# Tuning a minibinder against endoribonuclease YbeY

The target was endoribonuclease YbeY from Eubacteriales.

Target sequence: MPVFVSNQQEEVALDNHLADYLVLVVQEALKDCGYGDDAEVSLVLVNDSYIRDLNLQYRGIDSPTDVLSFAMQEGEVLQGGEAMLGDLVISLPTARRQAEEYGHSFQREVAYLTIHGVLHLLGYDHQQEDERRIMRQKEEELLVRLNLFR

Starting binder sequence: MLEEVLRTFRRNAVLEFLEKVRKVEENGSLEPFKEFLKKKLPGIEITEEDVKEIAEYGIELQKQYQKGVRYR

The two are predicted to dock like this:
Amino acid sequence: MPVFVSNQQEEVALDNHLADYLVLVVQEALKDCGYGDDAEVSLVLVNDSYIRDLNLQYRGIDSPTDVLSFAMQEGEVLQGGEAMLGDLVISLPTARRQAEEYGHSFQREVAYLTIHGVLHLLGYDHQQEDERRIMRQKEEELLVRLNLFR
Amino acid sequence: MLEEVLRTFRRNAVLEFLEKVRKVEENGSLEPFKEFLKKKLPGIEITEEDVKEIAEYGIELQKQYQKGVRYR
């Protein structure tokens, strides 16, 4: 699975182990939802100011957020054989603050946001209670499988 | 060519790529975009037609991102 992680911020240290782990997190989420070796996802790690600018540009909301997902419409095939699913953008400073506030590790929070973002790329949503329950169940199952407990 | 270019930007610079595409739309000039592509794709011969095709794809990609944005 072509999964790419790009770190574009310096406010929160990101070692190679966490970056490699996030590749695994994306891969496990894709497999759990039935995607094969040709599914492509890009994960971009940014700070609050970058994600705020994206939030303003694409949602019209001038504030930071923890994660944005940019799904390719209809699973567009860009290269005649590979399915580019889209891009995830996570603010690491926001994730660190949320991990402290919620009482769990930084790694767990970033993994959770990554899983949540992948599910959005795959068409899961949480506008209705049924959808929220299904997403939450998949998120919890993946966190347990990846040995990430509260 | 386009596939290779897209993979390069998705690996390292997708946010910067989309920013440069937005400036093409705002300013109507491909010259700064052409210079950006040369800087990011060293060793790749890029014709004027390639620059136009990449810019057009970028404009369409930005429209898809607008439609597909999701949040927590």

All structures and effects on binding described here are computed estimates, and none has been tested at the bench.

## The binder's first helix and C-terminal tail

The first candidate put lysine in place of both Arg11 and Arg70 of the binder. Arg11 had rested against target Phe4, while Arg70, in the tail, had touched target His120 and shared a backbone hydrogen bond with Ser69.

Predicted affinity was higher, and this became the running best. Both lysines kept those contacts, and Lys70 added a salt bridge to target Asp125. That charge pair may have helped, although the mutations were not tested separately.

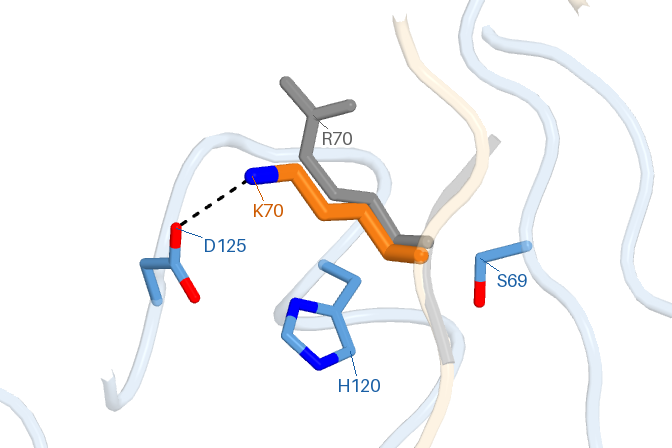
Lysine in place of binder Arg70 near Ser69, His120 and Asp125, with the old side chain gray, the new one orange and target residues blue. Each close-up shows one of several predicted models, with close polar atoms joined by dashes; the description keeps to bonds found in a majority of the models.

Next came tyrosine in place of Leu15 and glutamine in place of Arg72. Leu15 had nestled against target Leu54, Tyr58 and Phe70. Arg72 had formed a salt bridge with target Asp66, hydrogen-bonded to Gln98 and lain against Tyr112 and His116.

The candidate ranked lower. Tyr15 reached target Tyr50 and Val89 but left Tyr58, and Gln72 touched only Asp66. Either the shifted hydrophobic contact or the looser tail could have been responsible.

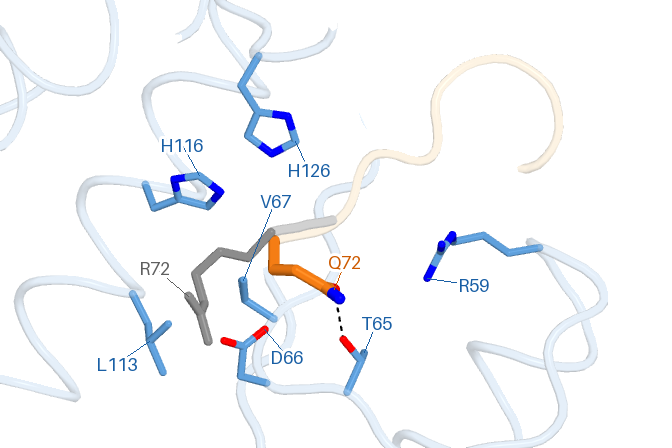
Glutamine in place of binder Arg72, with target residues including Asp66, Val67 and His116.

Another candidate carried phenylalanine in place of Val69 and histidine in place of Arg72. Val69 had sat against target Tyr58, Arg59, Leu68 and Phe70, while Arg72 held its salt bridge to Asp66.

It was predicted to bind far more weakly, and the complex could not be modeled reliably. A phenyl ring might crowd a space that suits valine, but this pair alone could not assign the blame.

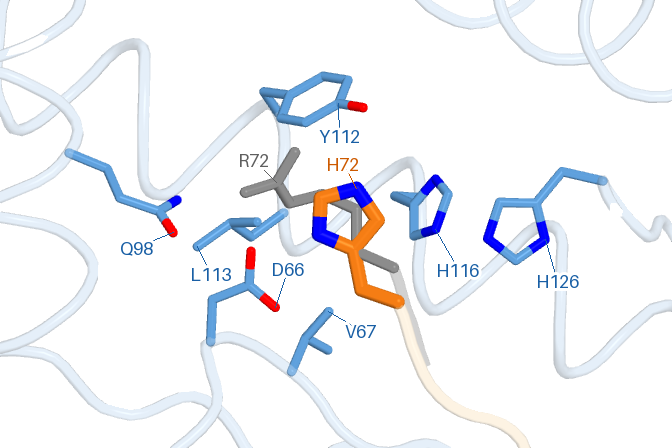
Histidine in place of binder Arg72, with target residues including Asp66, Tyr112 and His116.

## Around target Tyr58 and Asp66

Arginine in place of binder Gln62 was tried by itself. The glutamine, in the fourth helix, had leaned on target Tyr58.

This candidate ranked higher and took over as the running best. Arg62 hydrogen-bonded to both Gln57 and Tyr58 of the target, suggesting that its longer reach and hydrogen-bond donors suited these polar groups.

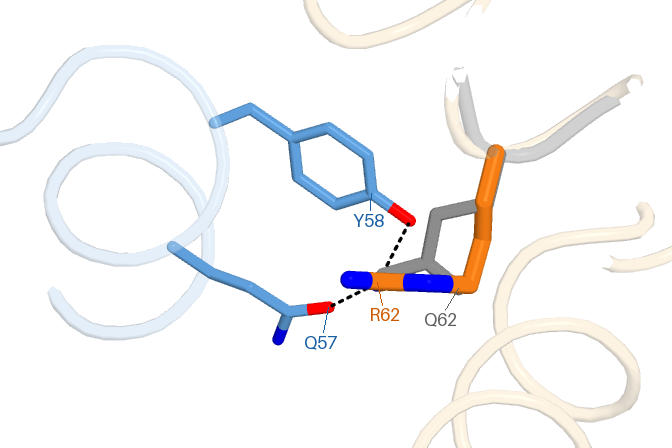
Arginine in place of binder Gln62, beside target Gln57 and Tyr58.

Histidine in place of Arg72 was then tested alone, replacing the side chain that had paired with target Asp66 and Gln98.

Predicted affinity was about the same, so the running best stood. His72 hydrogen-bonded to target Asp66 and Tyr112 and touched Val67 and His116, apparently making up for the salt bridge. This pointed to Phe69 as the likelier cause of the earlier steep drop.

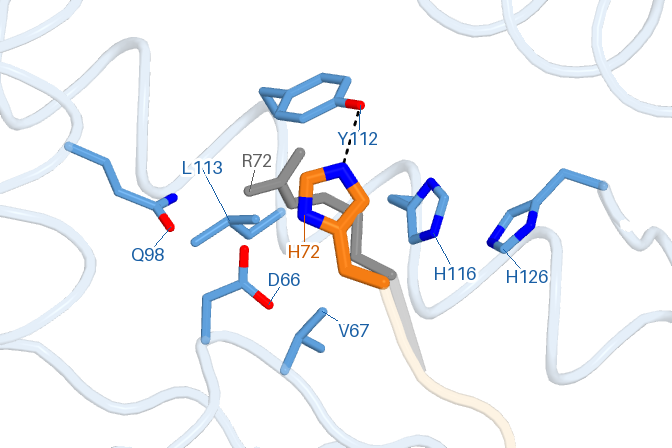
Histidine in place of binder Arg72, near target Asp66, Val67, Tyr112 and His116.

## Along the target's strands and adjoining loops

Phenylalanine in place of Arg7 was combined with leucine in place of Tyr65. Arg7 had engaged target Leu78, the Gln79 backbone and, through a salt bridge, Glu82. Tyr65 had lain among target Tyr58, Phe70, Ala71 and Met72 and hydrogen-bonded to Asp87.

The pair ranked far lower, with no dependable binding arrangement. Each mutation removed polar bonding capacity, so either could have contributed.

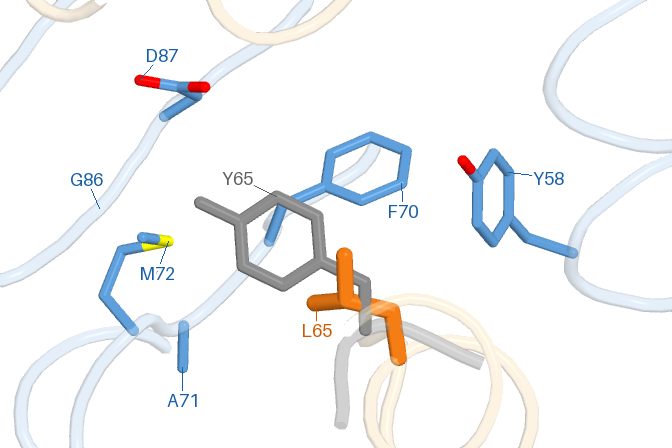
Leucine in place of binder Tyr65, with target residues including Tyr58, Phe70, Met72 and Asp87.

The following candidate had valine in place of Arg10 and phenylalanine in place of Gln64. Arg10 had touched target Phe4 and Met84, formed salt bridges with Glu40 and Glu82, and bonded to Ser42 through its backbone. Gln64 had contacted target Met72 and hydrogen-bonded to the Gln73 backbone.

It was predicted to bind more weakly. Val10 retained only Phe4 and Met84, while Phe64 met Met72 and Glu76 without a hydrogen bond. Lost polar contacts at either site were a plausible cause.

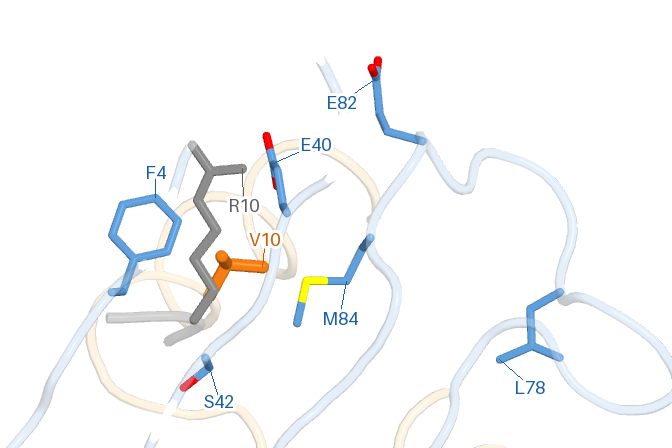
Valine in place of binder Arg10, with target residues including Phe4, Glu40, Glu82 and Met84.

Isoleucine in place of Leu15 came with glycine in place of Val69. Both original residues had touched target Tyr58 and Phe70, with Leu15 also reaching Leu54 and Val69 reaching Arg59.

Predicted affinity was much lower, and the binder's placement became uncertain. Glycine removes the side chain and loosens the backbone, while isoleucine branches differently from leucine. Either might have disturbed the fit to this aromatic patch.

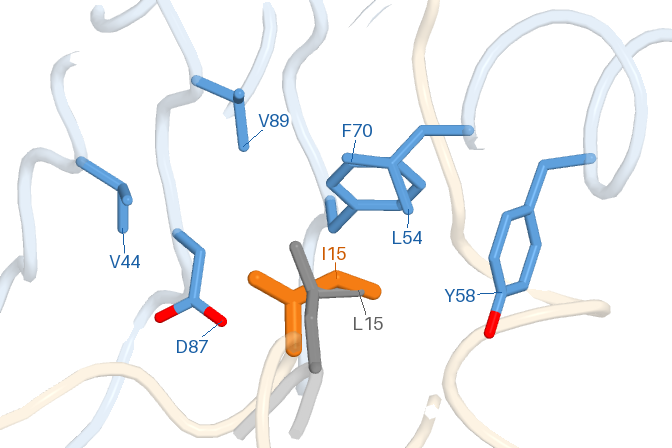
Isoleucine in place of binder Leu15, with target residues including Leu54, Tyr58 and Phe70.

Valine in place of Arg10 returned, now with isoleucine in place of Glu3. Glu3 had contacted target Leu78 and Gln79, and Arg10 had paired with Glu40 and Glu82.

The ranking hardly moved, and neither mutation was kept. Ile3 only grazed Gln79, while Val10 preserved the contacts with Phe4 and Met84 and the backbone bond to Ser42. The arginine's salt bridges therefore looked dispensable, casting suspicion on Phe64 in the earlier pairing.

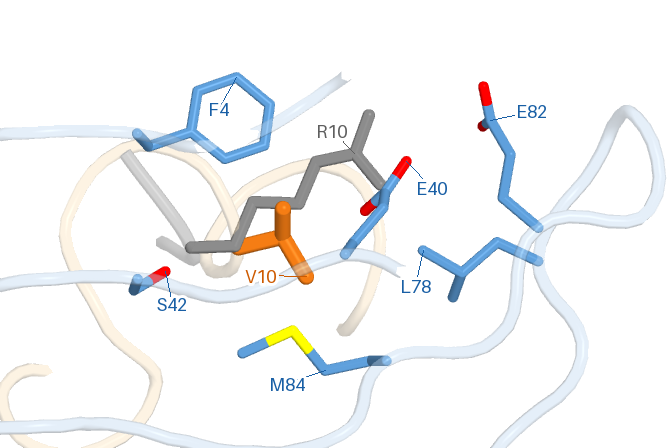
Valine in place of binder Arg10, near target Phe4, Glu40, Ser42 and Met84.

## The binder's fourth helix and tail

Leucine in place of Gln64 was paired with threonine in place of Lys70. Gln64 had bonded to the backbone of target Gln73, and Lys70 had formed the salt bridge with Asp125.

This candidate ranked lower. Leu64 touched only target Met72, and Thr70 kept Ser69 and His120 but lost Asp125. Each site gave up a polar interaction, and their shares of the cost could not be separated.

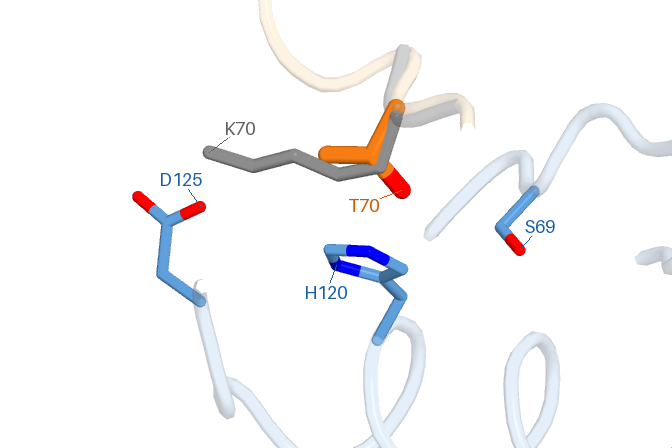
Threonine in place of binder Lys70, with target Ser69, His120 and Asp125.

One candidate changed only Tyr65, putting leucine in its place. The tyrosine had filled the space by target Tyr58, Phe70, Ala71 and Met72 while bonding to Asp87.

Far weaker binding was predicted, and no trustworthy complex emerged. This mutation alone was thus enough to reproduce the drop seen alongside Phe7. Hydrophobicity was apparently insufficient here, as leucine offers neither a broad ring nor a hydroxyl.

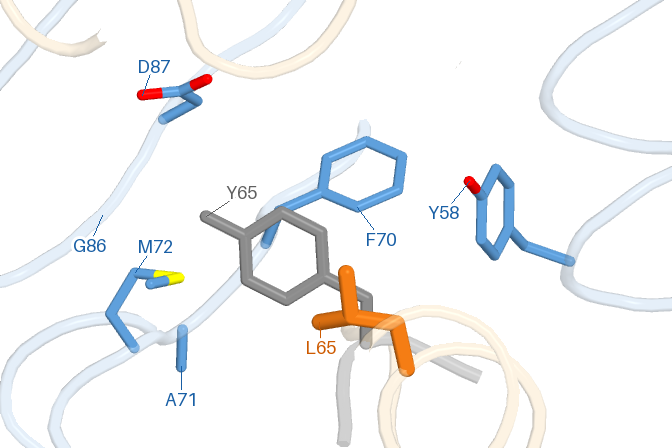
Leucine in place of binder Tyr65, near target Tyr58, Phe70, Ala71, Met72 and Asp87.

Arginine in place of Leu61 accompanied glutamine in place of Arg72. Leu61 had rested on target Met72, and Arg72 had engaged Asp66, Gln98, Tyr112 and His116.

Predicted affinity was lower. Arg61 kept Met72 and gained a salt bridge to target Glu76. Gln72 touched Asp66 and His116 and bonded to Tyr112, but had no salt bridge or hydrogen bond to Asp66. Since arginine and histidine each made such a bond, its absence may explain why both Gln72 candidates fell, though neither isolated the mutation.

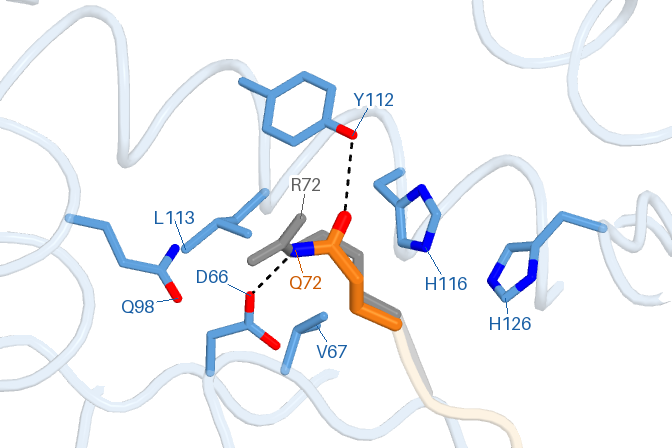
Glutamine in place of binder Arg72, with target residues including Asp66, Gln98, Tyr112 and His116.

## The target surface around Ser42 and Met84

The next candidate had tyrosine in place of Arg10 and tryptophan in place of Tyr71. Arg10 had spanned target Phe4, Glu40, Glu82 and Met84. Tyr71 had lain against target Arg59, with its backbone bonded to His120 and His126.

It ranked about level with the running best, which was retained. Trp71 reproduced the old contacts. Tyr10 spread onto target Val41, Ser42, Met72 and Gly86 and bonded to nearby backbone groups, but the wider footprint brought no evident gain.

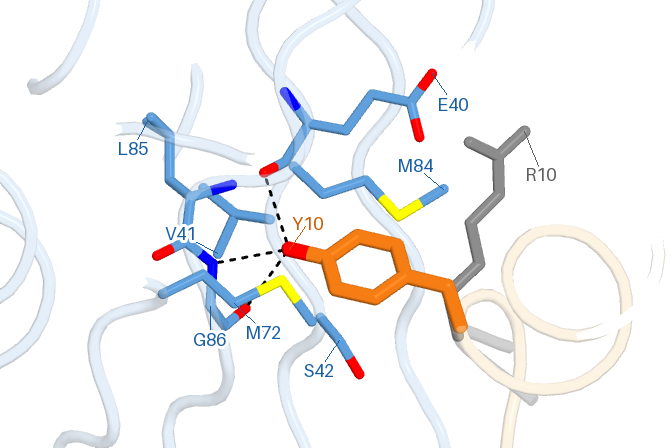
Tyrosine in place of binder Arg10, with target residues including Glu40, Val41, Met84 and Gly86.

Methionine in place of Arg10 was tried with tyrosine in place of Arg62. Arg10 had made its salt bridges to target Glu40 and Glu82, and Arg62 had hydrogen-bonded to Gln57 and Tyr58.

The pair was predicted to bind more tightly and became the running best. Met10 lay along target Glu40, Val41, Met84 and Gly86, while binder Arg7 picked up the salt bridge to Glu40. Tyr62 kept a bond to Gln57 and set its ring against Tyr58. A flexible nonpolar chain and an added aromatic contact could each have helped.

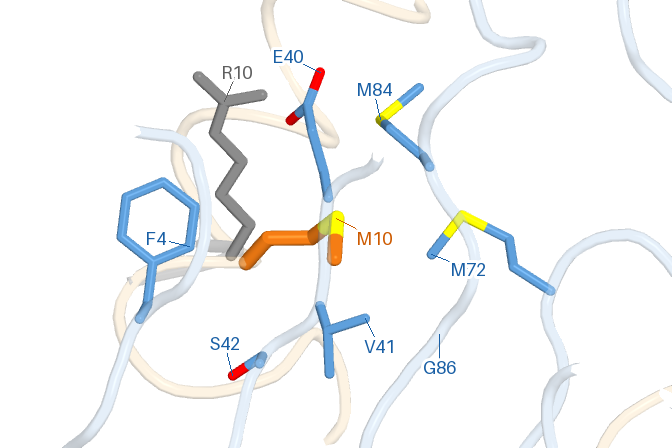
Methionine in place of binder Arg10, with target residues including Glu40, Val41, Met84 and Gly86.

Valine in place of Asn12 was then joined with histidine in place of Arg72. Asn12 had hydrogen-bonded to target Ser6, and Arg72 had contacted Asp66, Gln98, Tyr112, Leu113 and His116.

Predicted affinity was higher, and both mutations entered the running best. Val12 made a backbone hydrogen bond to target Ser42, and binder Leu15 gained one to Asp87. His72 again bonded to Asp66 and Tyr112. Because histidine alone had been neutral, Val12 may have helped by settling the local backbone, but it was never tested by itself.

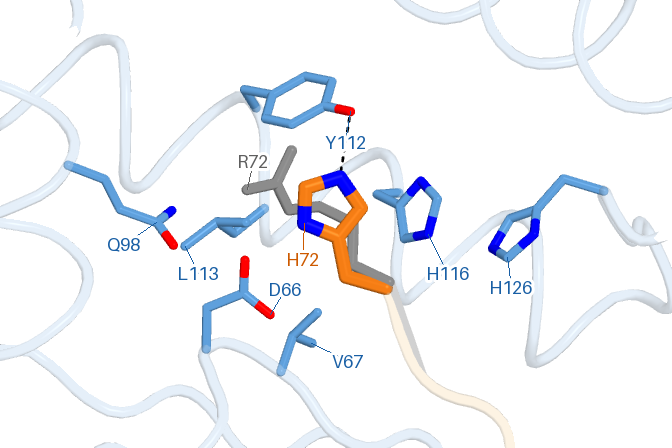
Histidine in place of binder Arg72, alongside target Asp66, Val67, Tyr112 and His116.

## Near target Met72 and Tyr58

Leucine in place of Val14 was combined with arginine in place of Tyr62. Val14 had bonded through its backbone to target Asp87, and Tyr62 had engaged Gln57 and Tyr58.

The candidate ranked lower. Leu14 kept its bond and reached target Met72, while binder Gln64 lost its backbone partners there. Arg62 now only skimmed Gln57 and Tyr58. Arginine had earlier improved on glutamine, so the drop might reflect an advantage of tyrosine, a disturbance from Leu14, or both.

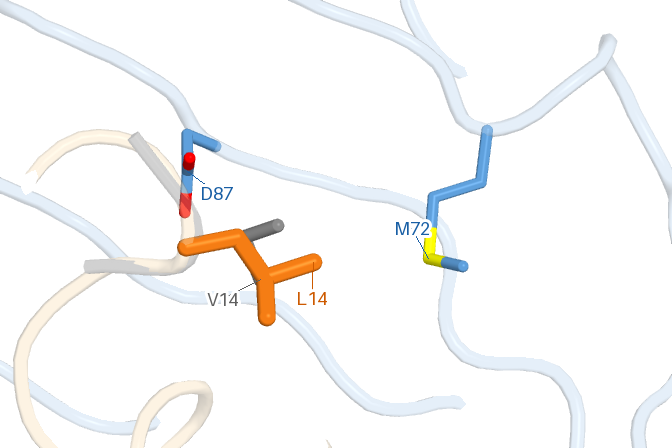
Leucine in place of binder Val14, beside target Met72 and Asp87.

Another pairing put phenylalanine in place of Glu3 and glycine in place of Gln64. Glu3 had only brushed target Met84, whereas Gln64 had hydrogen-bonded to the backbone of Ala71 and Met72.

Predicted affinity was far lower. Phe3 found no consistent partner, Gly64 made scant contact with target Gln73, and binder Leu6 and Arg7 lost Met84. Glycine was the likelier cause, since it removes those hydrogen bonds and tends to destabilize helices.

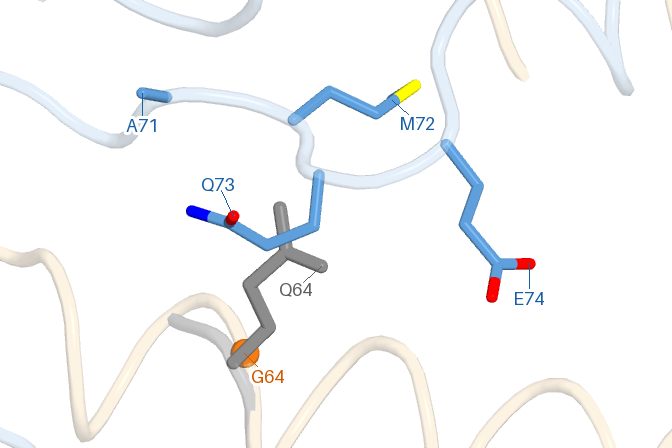
Glycine in place of binder Gln64, with target Ala71, Met72, Gln73 and Glu74.

Lysine in place of Gln66 came with asparagine in place of Gly68. Gln66 had rested against target Tyr58, and Gly68 had made only slight contact with Ser69 and Glu74.

The ranking was essentially unchanged, and the running best stayed. Both new residues repeated the old contacts, consistent with neither offering the target anything new.

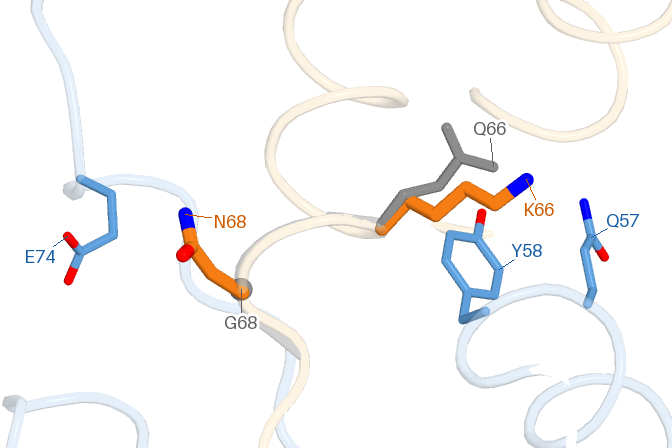
Lysine in place of binder Gln66 and asparagine in place of Gly68, with target Gln57, Tyr58 and Glu74.

## The assembled interface

The best design overall was the candidate that added Val12 and His72, and it also carried Met10, Lys11, Tyr62 and Lys70. It ranked far higher than the starting binder, and its interface was modeled with confidence.

Final binder sequence: MLEEVLRTFMKVAVLEFLEKVRKVEENGSLEPFKEFLKKKLPGIEITEEDVKEIAEYGIELYKQYQKGVKYH

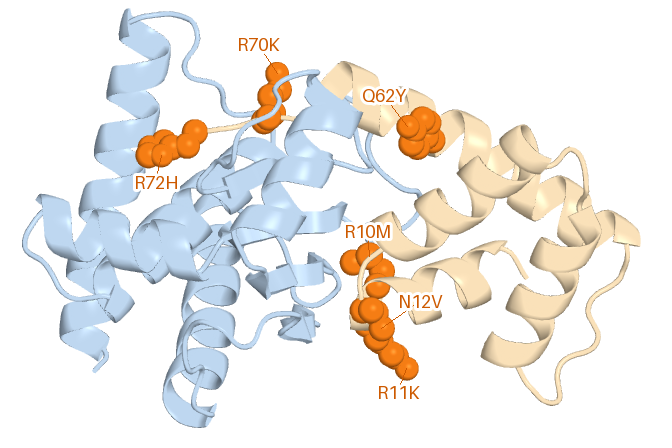
The whole final complex, with the target pale blue, the binder pale orange and side chains that differ from the start shown as orange spheres.

## What the predictions favor against YbeY

The predictions favored a close hydrophobic fit around target Tyr58 and Phe70. The clearest requirement was binder Tyr65, whose ring covered that patch while its hydroxyl could bond to Asp87. Leu15 and Val69 flanked it, and every candidate that altered either ranked lower, though always with a second mutation present.

Around that core, the models favored tyrosine or arginine over glutamine at binder position 62, facing target Gln57 and Tyr58. Glutamine at 64 supplied hydrogen bonds to the target backbone near Met72. Position 10 tolerated varied side chains and needed no charge. The best design had methionine there, with backbone bonds from this stretch to target Ser42 and Asp87.

In the tail, the favored arrangement had lysine at 70 reaching target Asp125, an aromatic ring at 71 against Arg59, and histidine or arginine at 72 bonding to Asp66.

The predictions argued most firmly against leucine at 65. More tentatively, they disfavored phenylalanine or glycine at 69, glycine or nonpolar residues at 64, and glutamine at 72. Extra contacts or a new salt bridge did not by themselves ensure higher predicted affinity.